The target is an acyltransferase from Bacteroidales.

Target sequence: MKHRLLLLYSWLIKTMLFFFPDIPLIMRFRGFLYSLGMPSCGSNFQVAHNVTLNSIEGLTVGNNVYLAMGNIIYAHGKAIIGNNVMFGPGCLLTTGNHTFGDGSYRYGVSVEKEVRIKDGCWIAAHCVVLPGAVLPARSILAAGAVLTIHLQELCEDAIYTGIPAKFTKKRI

Starting binder sequence: SNFSKEERKELALGLAIFSSFLFAAFASEDSEEAEKAFELLEKAIKAYINGDDSFFEYYEEYLDLVLK

Predicted structure:
């Protein structure tokens, strides 16, 4: 019941405030409303009008987190976002996967793996963050990249690019 | 009264939704009064969750502001 209540609550927030502009005051107000259903939320959580937050009981954010237009977060398996993290438009973050069962993935057992975005990161436009992924502190996930659990090098202050995302260089 | 803090948090979700319709209409002007309304509503909801009677003063002031 608590999960279903928060699904309804998240939908009502998005629906109710959808047609109000993405000015800082309104974005902070959306963030405040979402925070009431979250385990932990810092100050100045800014959320654009068309962001979809699913399973906010699994979502933890620090201070000064910014979710741009079109962001989608599925946090059933816990999504932990640090301080001063910025998501560019159109990013997807999900903690869940489907497995094969009875001839399809449609009804296969779901599995969840925690996602962590460390402090000071920028997830650029149209990125995908997959279950179990970790983005090290003060790093950039370049536009269009897909971050997976298989990231071999976890260097802070770095730029990660491509599909799948890989270490490219230290931040300039 | 007889509600636990967790029950008050759940009830606060309903309060937040109802209060938000009034705030959204009021905040379209993006004035200092909109910032004050936001602050009052935050204080009211936090007081409500904590069982703090200051809720009544904050929420009354909030309603006075947004229903002008």
């Amino acid at each position: 019941m608590k999960h279903r209540l928060l699904l309804l609550y998240s939908w009502l927030i998005k629906t109710m405030l959808f047609f109000f502009p993405d000015i800082p005051l309104i974005m902070r107000f959306r963030g405040f409303l979402y925070s009431l259903g979250m385990p932990s939320c810092g100050s100045n959580f800014q959320v654009a009008h068309n962001v979809t937050l699913n399973s906010i009981e699994g979502l933890t954010v620090g201070n000064n987190v910014y979710l741009a237009m079109g962001n989608i977060i599925y946090a059933h398996g816990k999504a932990i976002i640090g301080n001063n993290v910025m998501f560019g438009p159109g990013c997807l973050l999900t903690t869940g996967n489907h497995t094969f069962g009875d001839g399809s993935y449609r009804y296969g057992v779901s599995v969840e793996k925690e996602v962590r975005i460390k402090d000071g990161c920028w997830i650029a436009a149209h990125c995908v963050v997959l279950p179990g992924a970790v983005l090290p502190a003060r790093s950039i996930l370049a536009a269009g990249a897909v971050l997976t659990i298989h990231l071999q090098e976890l260097c802070e202050d770095a730029i990660y690019t491509g599909i799948p995302a890989k270490f490219t260089k230290k931040r300039i | 009264s007889n509600f636990s803090k967790e029950e008050r948090k759940e009830l606060a979700l309903g309060l937040a939704i109802f209060s938000s319709f009034l705030f959204a209409a009021f905040a379209s002007e993006d004035s200092e009064e909109a910032e004050k309304a936001f602050e009052l509503l935050e204080k009211a909801i936090k007081a409500y969750i904590n069982g703090d009677d200051s809720f009544f003063e904050y929420y009354e002031e909030y309603l006075d502001l947004v229903l002008k």

All structures and changes in binding described here are computational predictions, and none has been confirmed by measurement.

Carrying F38Y, the binder is probably weaker than its parent, the starting design. In the parent, F38 on the binder's second helix lies against target L25, R28, F29 and F32. Tyrosine adds only a hydroxyl, yet the variant cannot be placed reliably on the target. This largely greasy site may have no room or hydrogen-bond partner for that group. F38 stays.

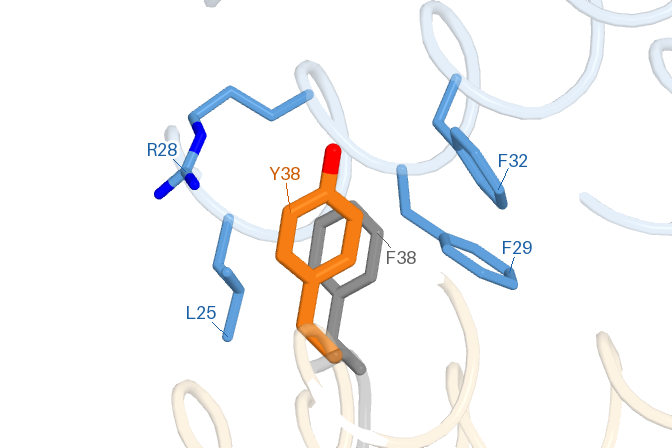
F38Y beside target L25, R28, F29 and F32, with the old side chain in gray, the new one in orange and target residues in blue. Dashes in these pictures mark polar contacts in a single prediction; only those that persist from model to model count as bonds in the text.

For the binder carrying L13Y, predicted association with the target is on par with the parent. L13, on the binder's first helix, touches target L5, Y9 and L36. Tyrosine keeps these partners and also reaches target L6 and G37. The site evidently has space for a ring, but a wider reach need not mean a better fit, and the edit is not kept.

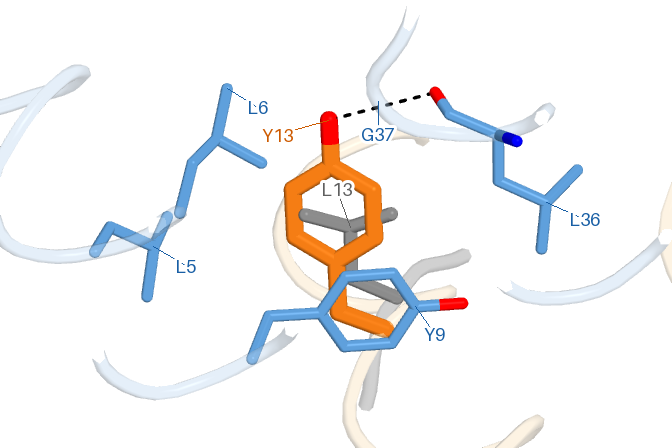
L13Y with target L5, L6, Y9, L36 and G37.

Modeling suggests that, upon A24Y, the binder loses affinity for the target. A24, late in the binder's first helix, rests its methyl group against target F20. With tyrosine there, the binding geometry becomes uncertain. A plausible reading is that the helix already lies too close to the target to admit a large ring, so alanine remains.

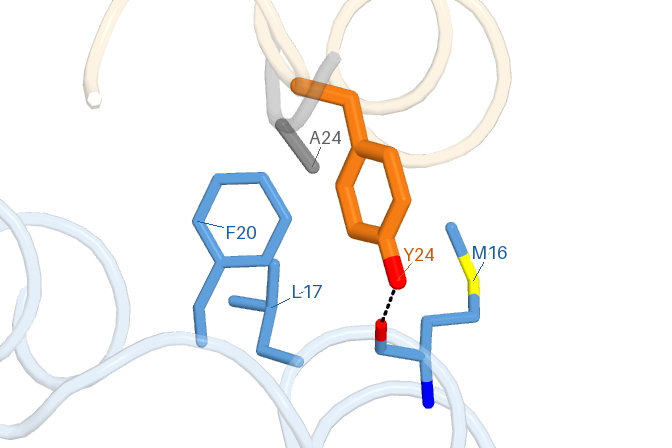
A24Y with target M16, L17 and F20.

The I17L variant shows improved binding in the prediction. On the binder's first helix, I17 meets target Y9, L12 and M16. Leucine holds these and adds target I13, while binder S20 picks up target L33. The two side chains are the same size, but leucine branches farther from the backbone, which probably suits both this hydrophobic surface and the helix itself. This variant becomes the parent.

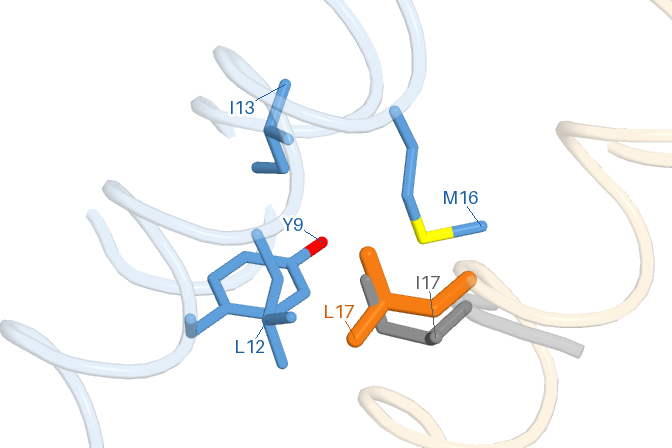
I17L with target Y9, L12, I13 and M16.

As a result of A34V, much of the predicted affinity toward the target is lost. A34, on the binder's second helix, only grazes target L25, so it might look like a place to add hydrophobic bulk. With valine, however, no dependable bound arrangement emerges. A light contact can mean that there is little space to spare, and a branched side chain may hold the two surfaces apart. The edit is dropped.

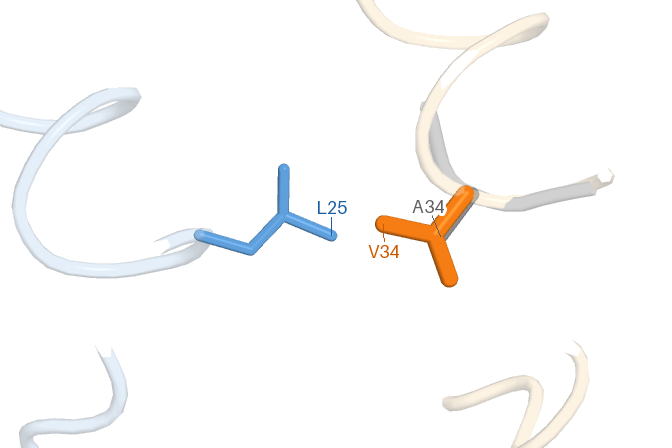
A34V, with the variant laid onto the parent's pose, beside target L25.

As a result of E42F, computed affinity decreases. E42, on the binder's second helix, leans on target F32. Phenylalanine meets that same residue and finds no new partner. Pairing aromatic rings sounds attractive, but the new ring may be left partly in water, where glutamate's charged tip is more comfortable. The parent keeps E42.

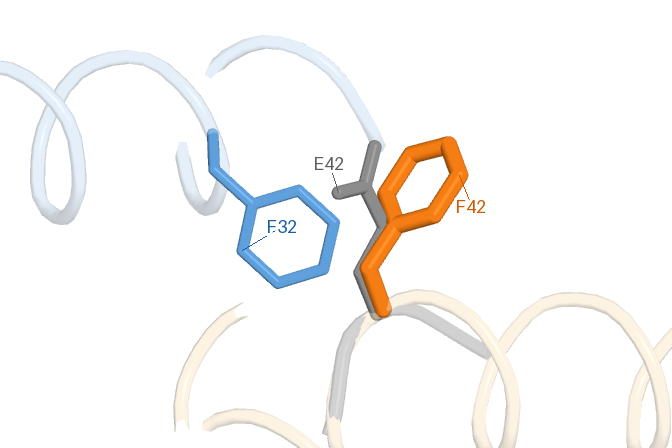
E42F with target F32.

Carrying F38M, the binder is probably weaker than the parent. Methionine still reaches target L25 and F29, but gives up the contacts phenylalanine makes with target R28 and F32. Elsewhere, binder E10 and L13 lose target M1, and binder S20 loses target F29. A thin, flexible chain seems unable to cover the surface that a flat ring spans, so F38 is retained.

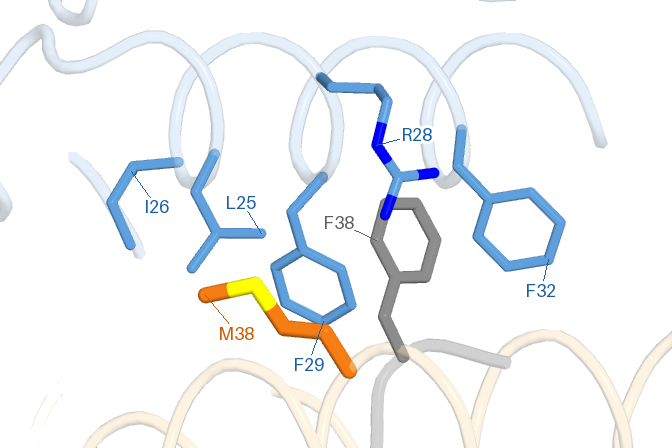
F38M with target L25, I26, R28, F29 and F32.

For the binder carrying A34G, predicted association is strongly favored over the parent. Glycine, like alanine, only brushes target L25, and the differences appear elsewhere: binder F21 gains target F20 and binder A27 gains target L25, while binder S20 lets go of target L33. Glycine usually costs a helix some stability, but removing the methyl may let the binder settle more closely around target L25. That reading also fits the large loss with valine. This variant is the new parent.

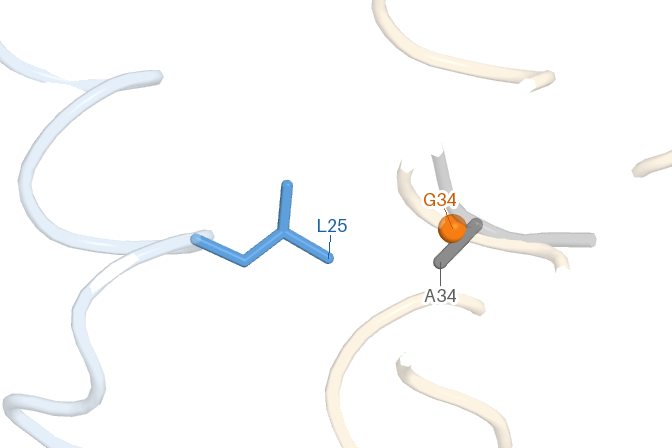
A34G with target L25.

Modeling suggests that, upon A24Q and I45V together, the binder loses a great deal of affinity. In the parent, binder A24 touches target F20, and I45 on the second helix touches target F32 and L36. The variant has no trustworthy docked position. Glutamine could crowd the first site, as tyrosine may have done, and valine could fall short of the second, but the two effects cannot be separated. Neither edit is kept.

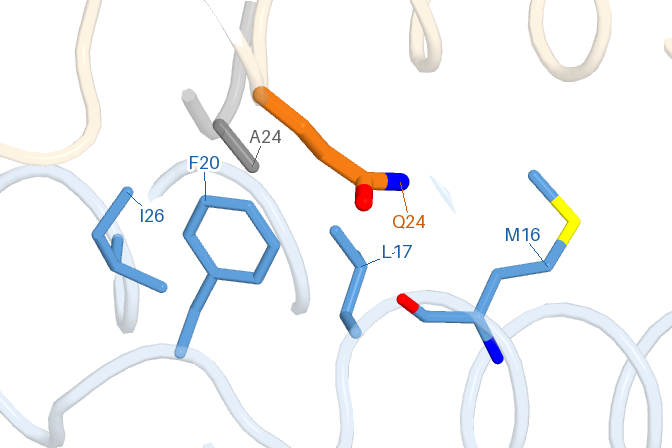
A24Q with target M16, L17, F20 and I26.

The L13M variant shows improved binding in the model. Leucine at binder position 13 contacts target L5, Y9 and L36; methionine keeps Y9 and L36 and trades L5 for target M1. Since the bulkier tyrosine brought no gain here, the benefit may come from an unbranched hydrophobic chain that bends to fit, though the contacts alone do not establish this. M13 is carried forward.

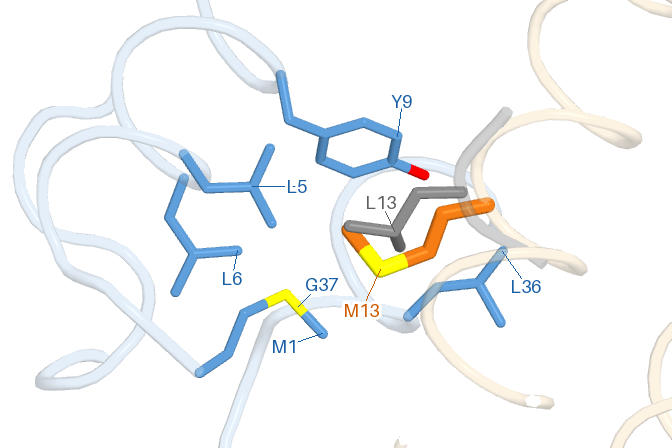
L13M with target M1, L5, L6, Y9, L36 and G37.

As a result of F21Q and A25K together, predicted affinity toward the target is gained. In the parent, both of these first-helix positions touch target F20. Q21 instead lies along target M16 and hydrogen-bonds to its backbone, while K25 has no lasting contact with the target. Binder M13, L17 and F23 gain contacts with target L6, M16 and I26, respectively, while binder E10, A27 and S28 lose those with target M1, L25 and P21.

The new hydrogen bond is an appealing explanation, because even a greasy surface can offer polar backbone atoms. Neither edit is tested alone, though, so the credit belongs to the pair, and both enter the parent.

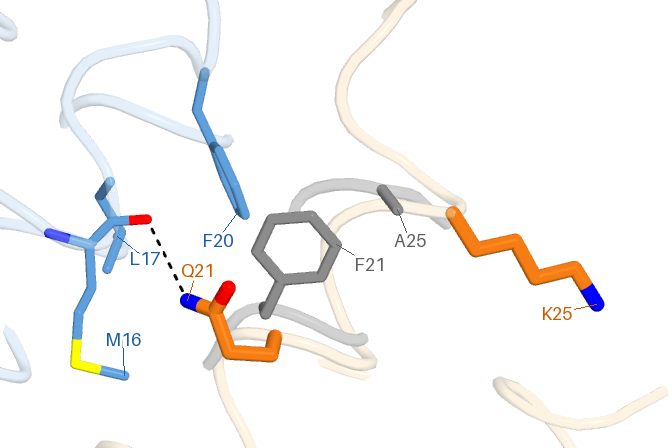
F21Q and A25K with target M16, L17 and F20.

As a result of E42L, computed affinity decreases sharply. Binder E42 lies against target F32, and leucine might seem a natural partner for that ring, yet the variant's placement on the target becomes unreliable. Together with E42F, this suggests that the position is poorly suited to a purely hydrophobic side chain, although the contacts do not explain the size of the loss. The edit is set aside.

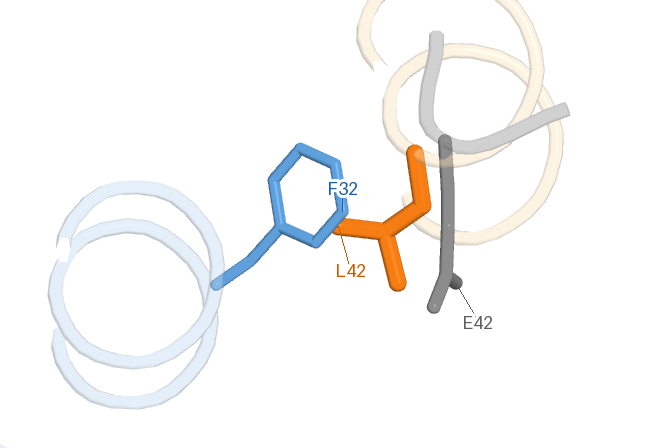
E42L with target F32.

Carrying E42K, the binder is probably no stronger or weaker than the parent. Lysine rests on target F32 just as glutamate does, so the sign of the charge appears to matter little. Both residues have a flexible stem that can lie on a ring and a charged end that can stay in water, which phenylalanine and leucine lack. The parent is unchanged.

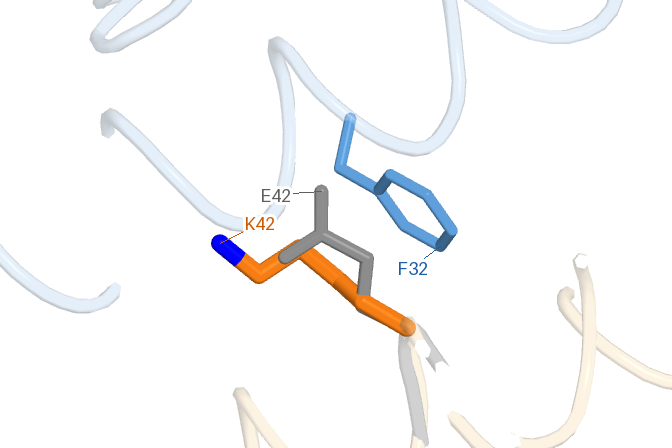
E42K with target F32.

For the binder carrying S28L and E42K, predicted association is on par with the parent. S28, in the loop between the binder's helices, makes only glancing contact with target I23. Leucine skims both I23 and target P21, and K42 again meets target F32. Because E42K is neutral alone, the loop edit seems to add little. The pair is not adopted.

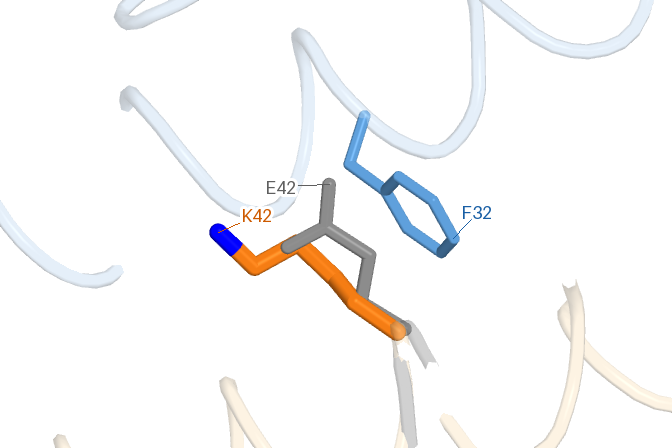
E42K, from the variant that also carries S28L, with target F32.

Modeling suggests that, upon S28L alone, the binder retains its affinity. Leucine, like serine, is only just within reach of target I23, and probably buries too little surface to matter. At the far end of the interface, binder E6 and K9 pick up target M1, with E6 hydrogen-bonding to its backbone, while binder M13 loses target L6. These distant shifts bring no net predicted gain, and S28 stays.

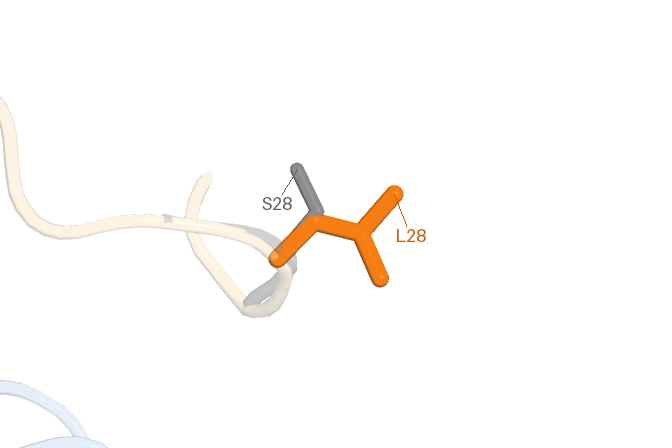
S28L, with no target residue close enough to be drawn.

The F38L variant shows reduced binding in the prediction. Like methionine, leucine at binder position 38 keeps target L25 and F29 but no longer reaches target R28 or F32. Binder A27 also loses target I26. Hydrophobicity alone thus seems insufficient here, and the breadth of the ring is probably what counts. The parent keeps F38.

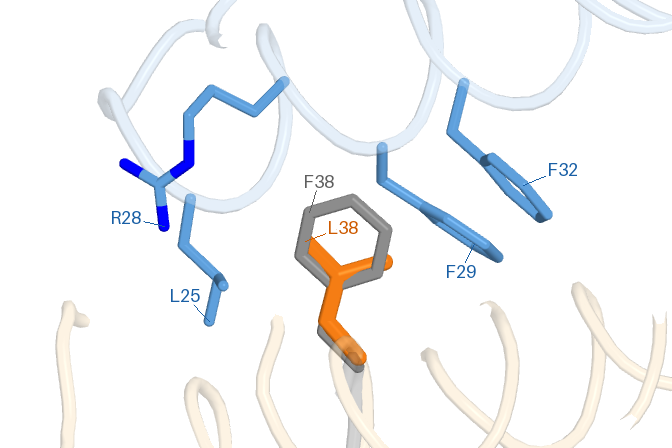
F38L with target L25, R28, F29 and F32.

As a result of F23L and F38N together, much of the predicted affinity is lost. F23, on the binder's first helix, spans target L25, I26 and F29, whereas leucine reaches only F29. N38 touches target L25 and F29 and hydrogen-bonds to the L25 backbone, but loses target R28 and F32. Binder L17 also loses target Y9, and binder A27 loses target F20 and I26. The hydrogen bond apparently cannot repay the loss of both rings, though each edit's share is unknown. Neither is kept.

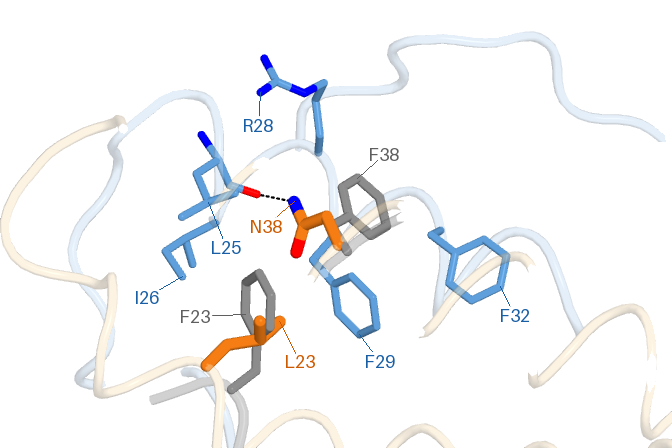
F38N and F23L with target L25, I26, R28, F29 and F32.

The best design overall carries L13M, I17L, F21Q, A25K and A34G, and is predicted to bind far better than the starting design, with a confidently modeled interface.

Final binder sequence: SNFSKEERKELAMGLALFSSQLFAKFASEDSEEGEKAFELLEKAIKAYINGDDSFFEYYEEYLDLVLK

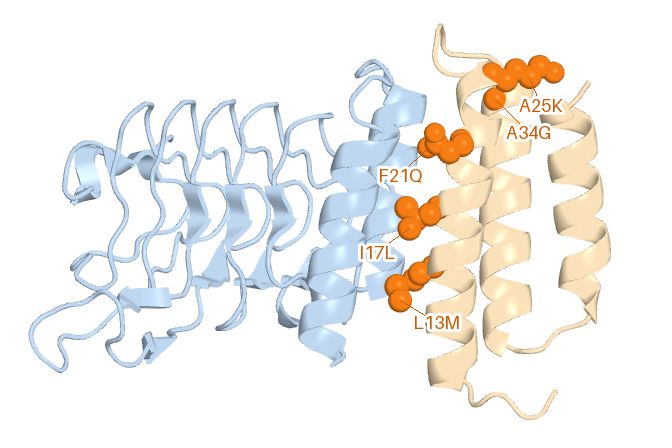
The final complex, with the target in pale blue, the binder in pale orange and the side chains that differ from the start as orange spheres.

For this target, the predictions favor a binder that covers a mostly hydrophobic, helical surface with closely fitted side chains. Binder F23 and F38 flank target L25 and F29, and at position 38 phenylalanine does better than tyrosine, methionine or leucine. Along the first helix, methionine is favored at 13, against target L6, Y9 and L36, and leucine at 17, against target Y9, L12, I13 and M16. Q21, with its hydrogen bond to the target M16 backbone, is favored in combination with K25. Binder S20, L41 and I45 complete the contact with target F29, F32 and L36, while binder D30 hydrogen-bonds to the target L25 backbone and binder E35 forms a salt bridge with target R28; none of these is tested on its own.

Where the surfaces seem to come closest, the predictions favor small residues: glycine at binder position 34, beside target L25, and alanine at 24, beside target F20. At binder position 42, next to target F32, they favor a long side chain with a charged tip of either sign. They argue against bulk at 24 or 34, phenylalanine or leucine at 42, and giving up the phenylalanine at 38, and they show no reward for a larger hydrophobic residue at loop position 28.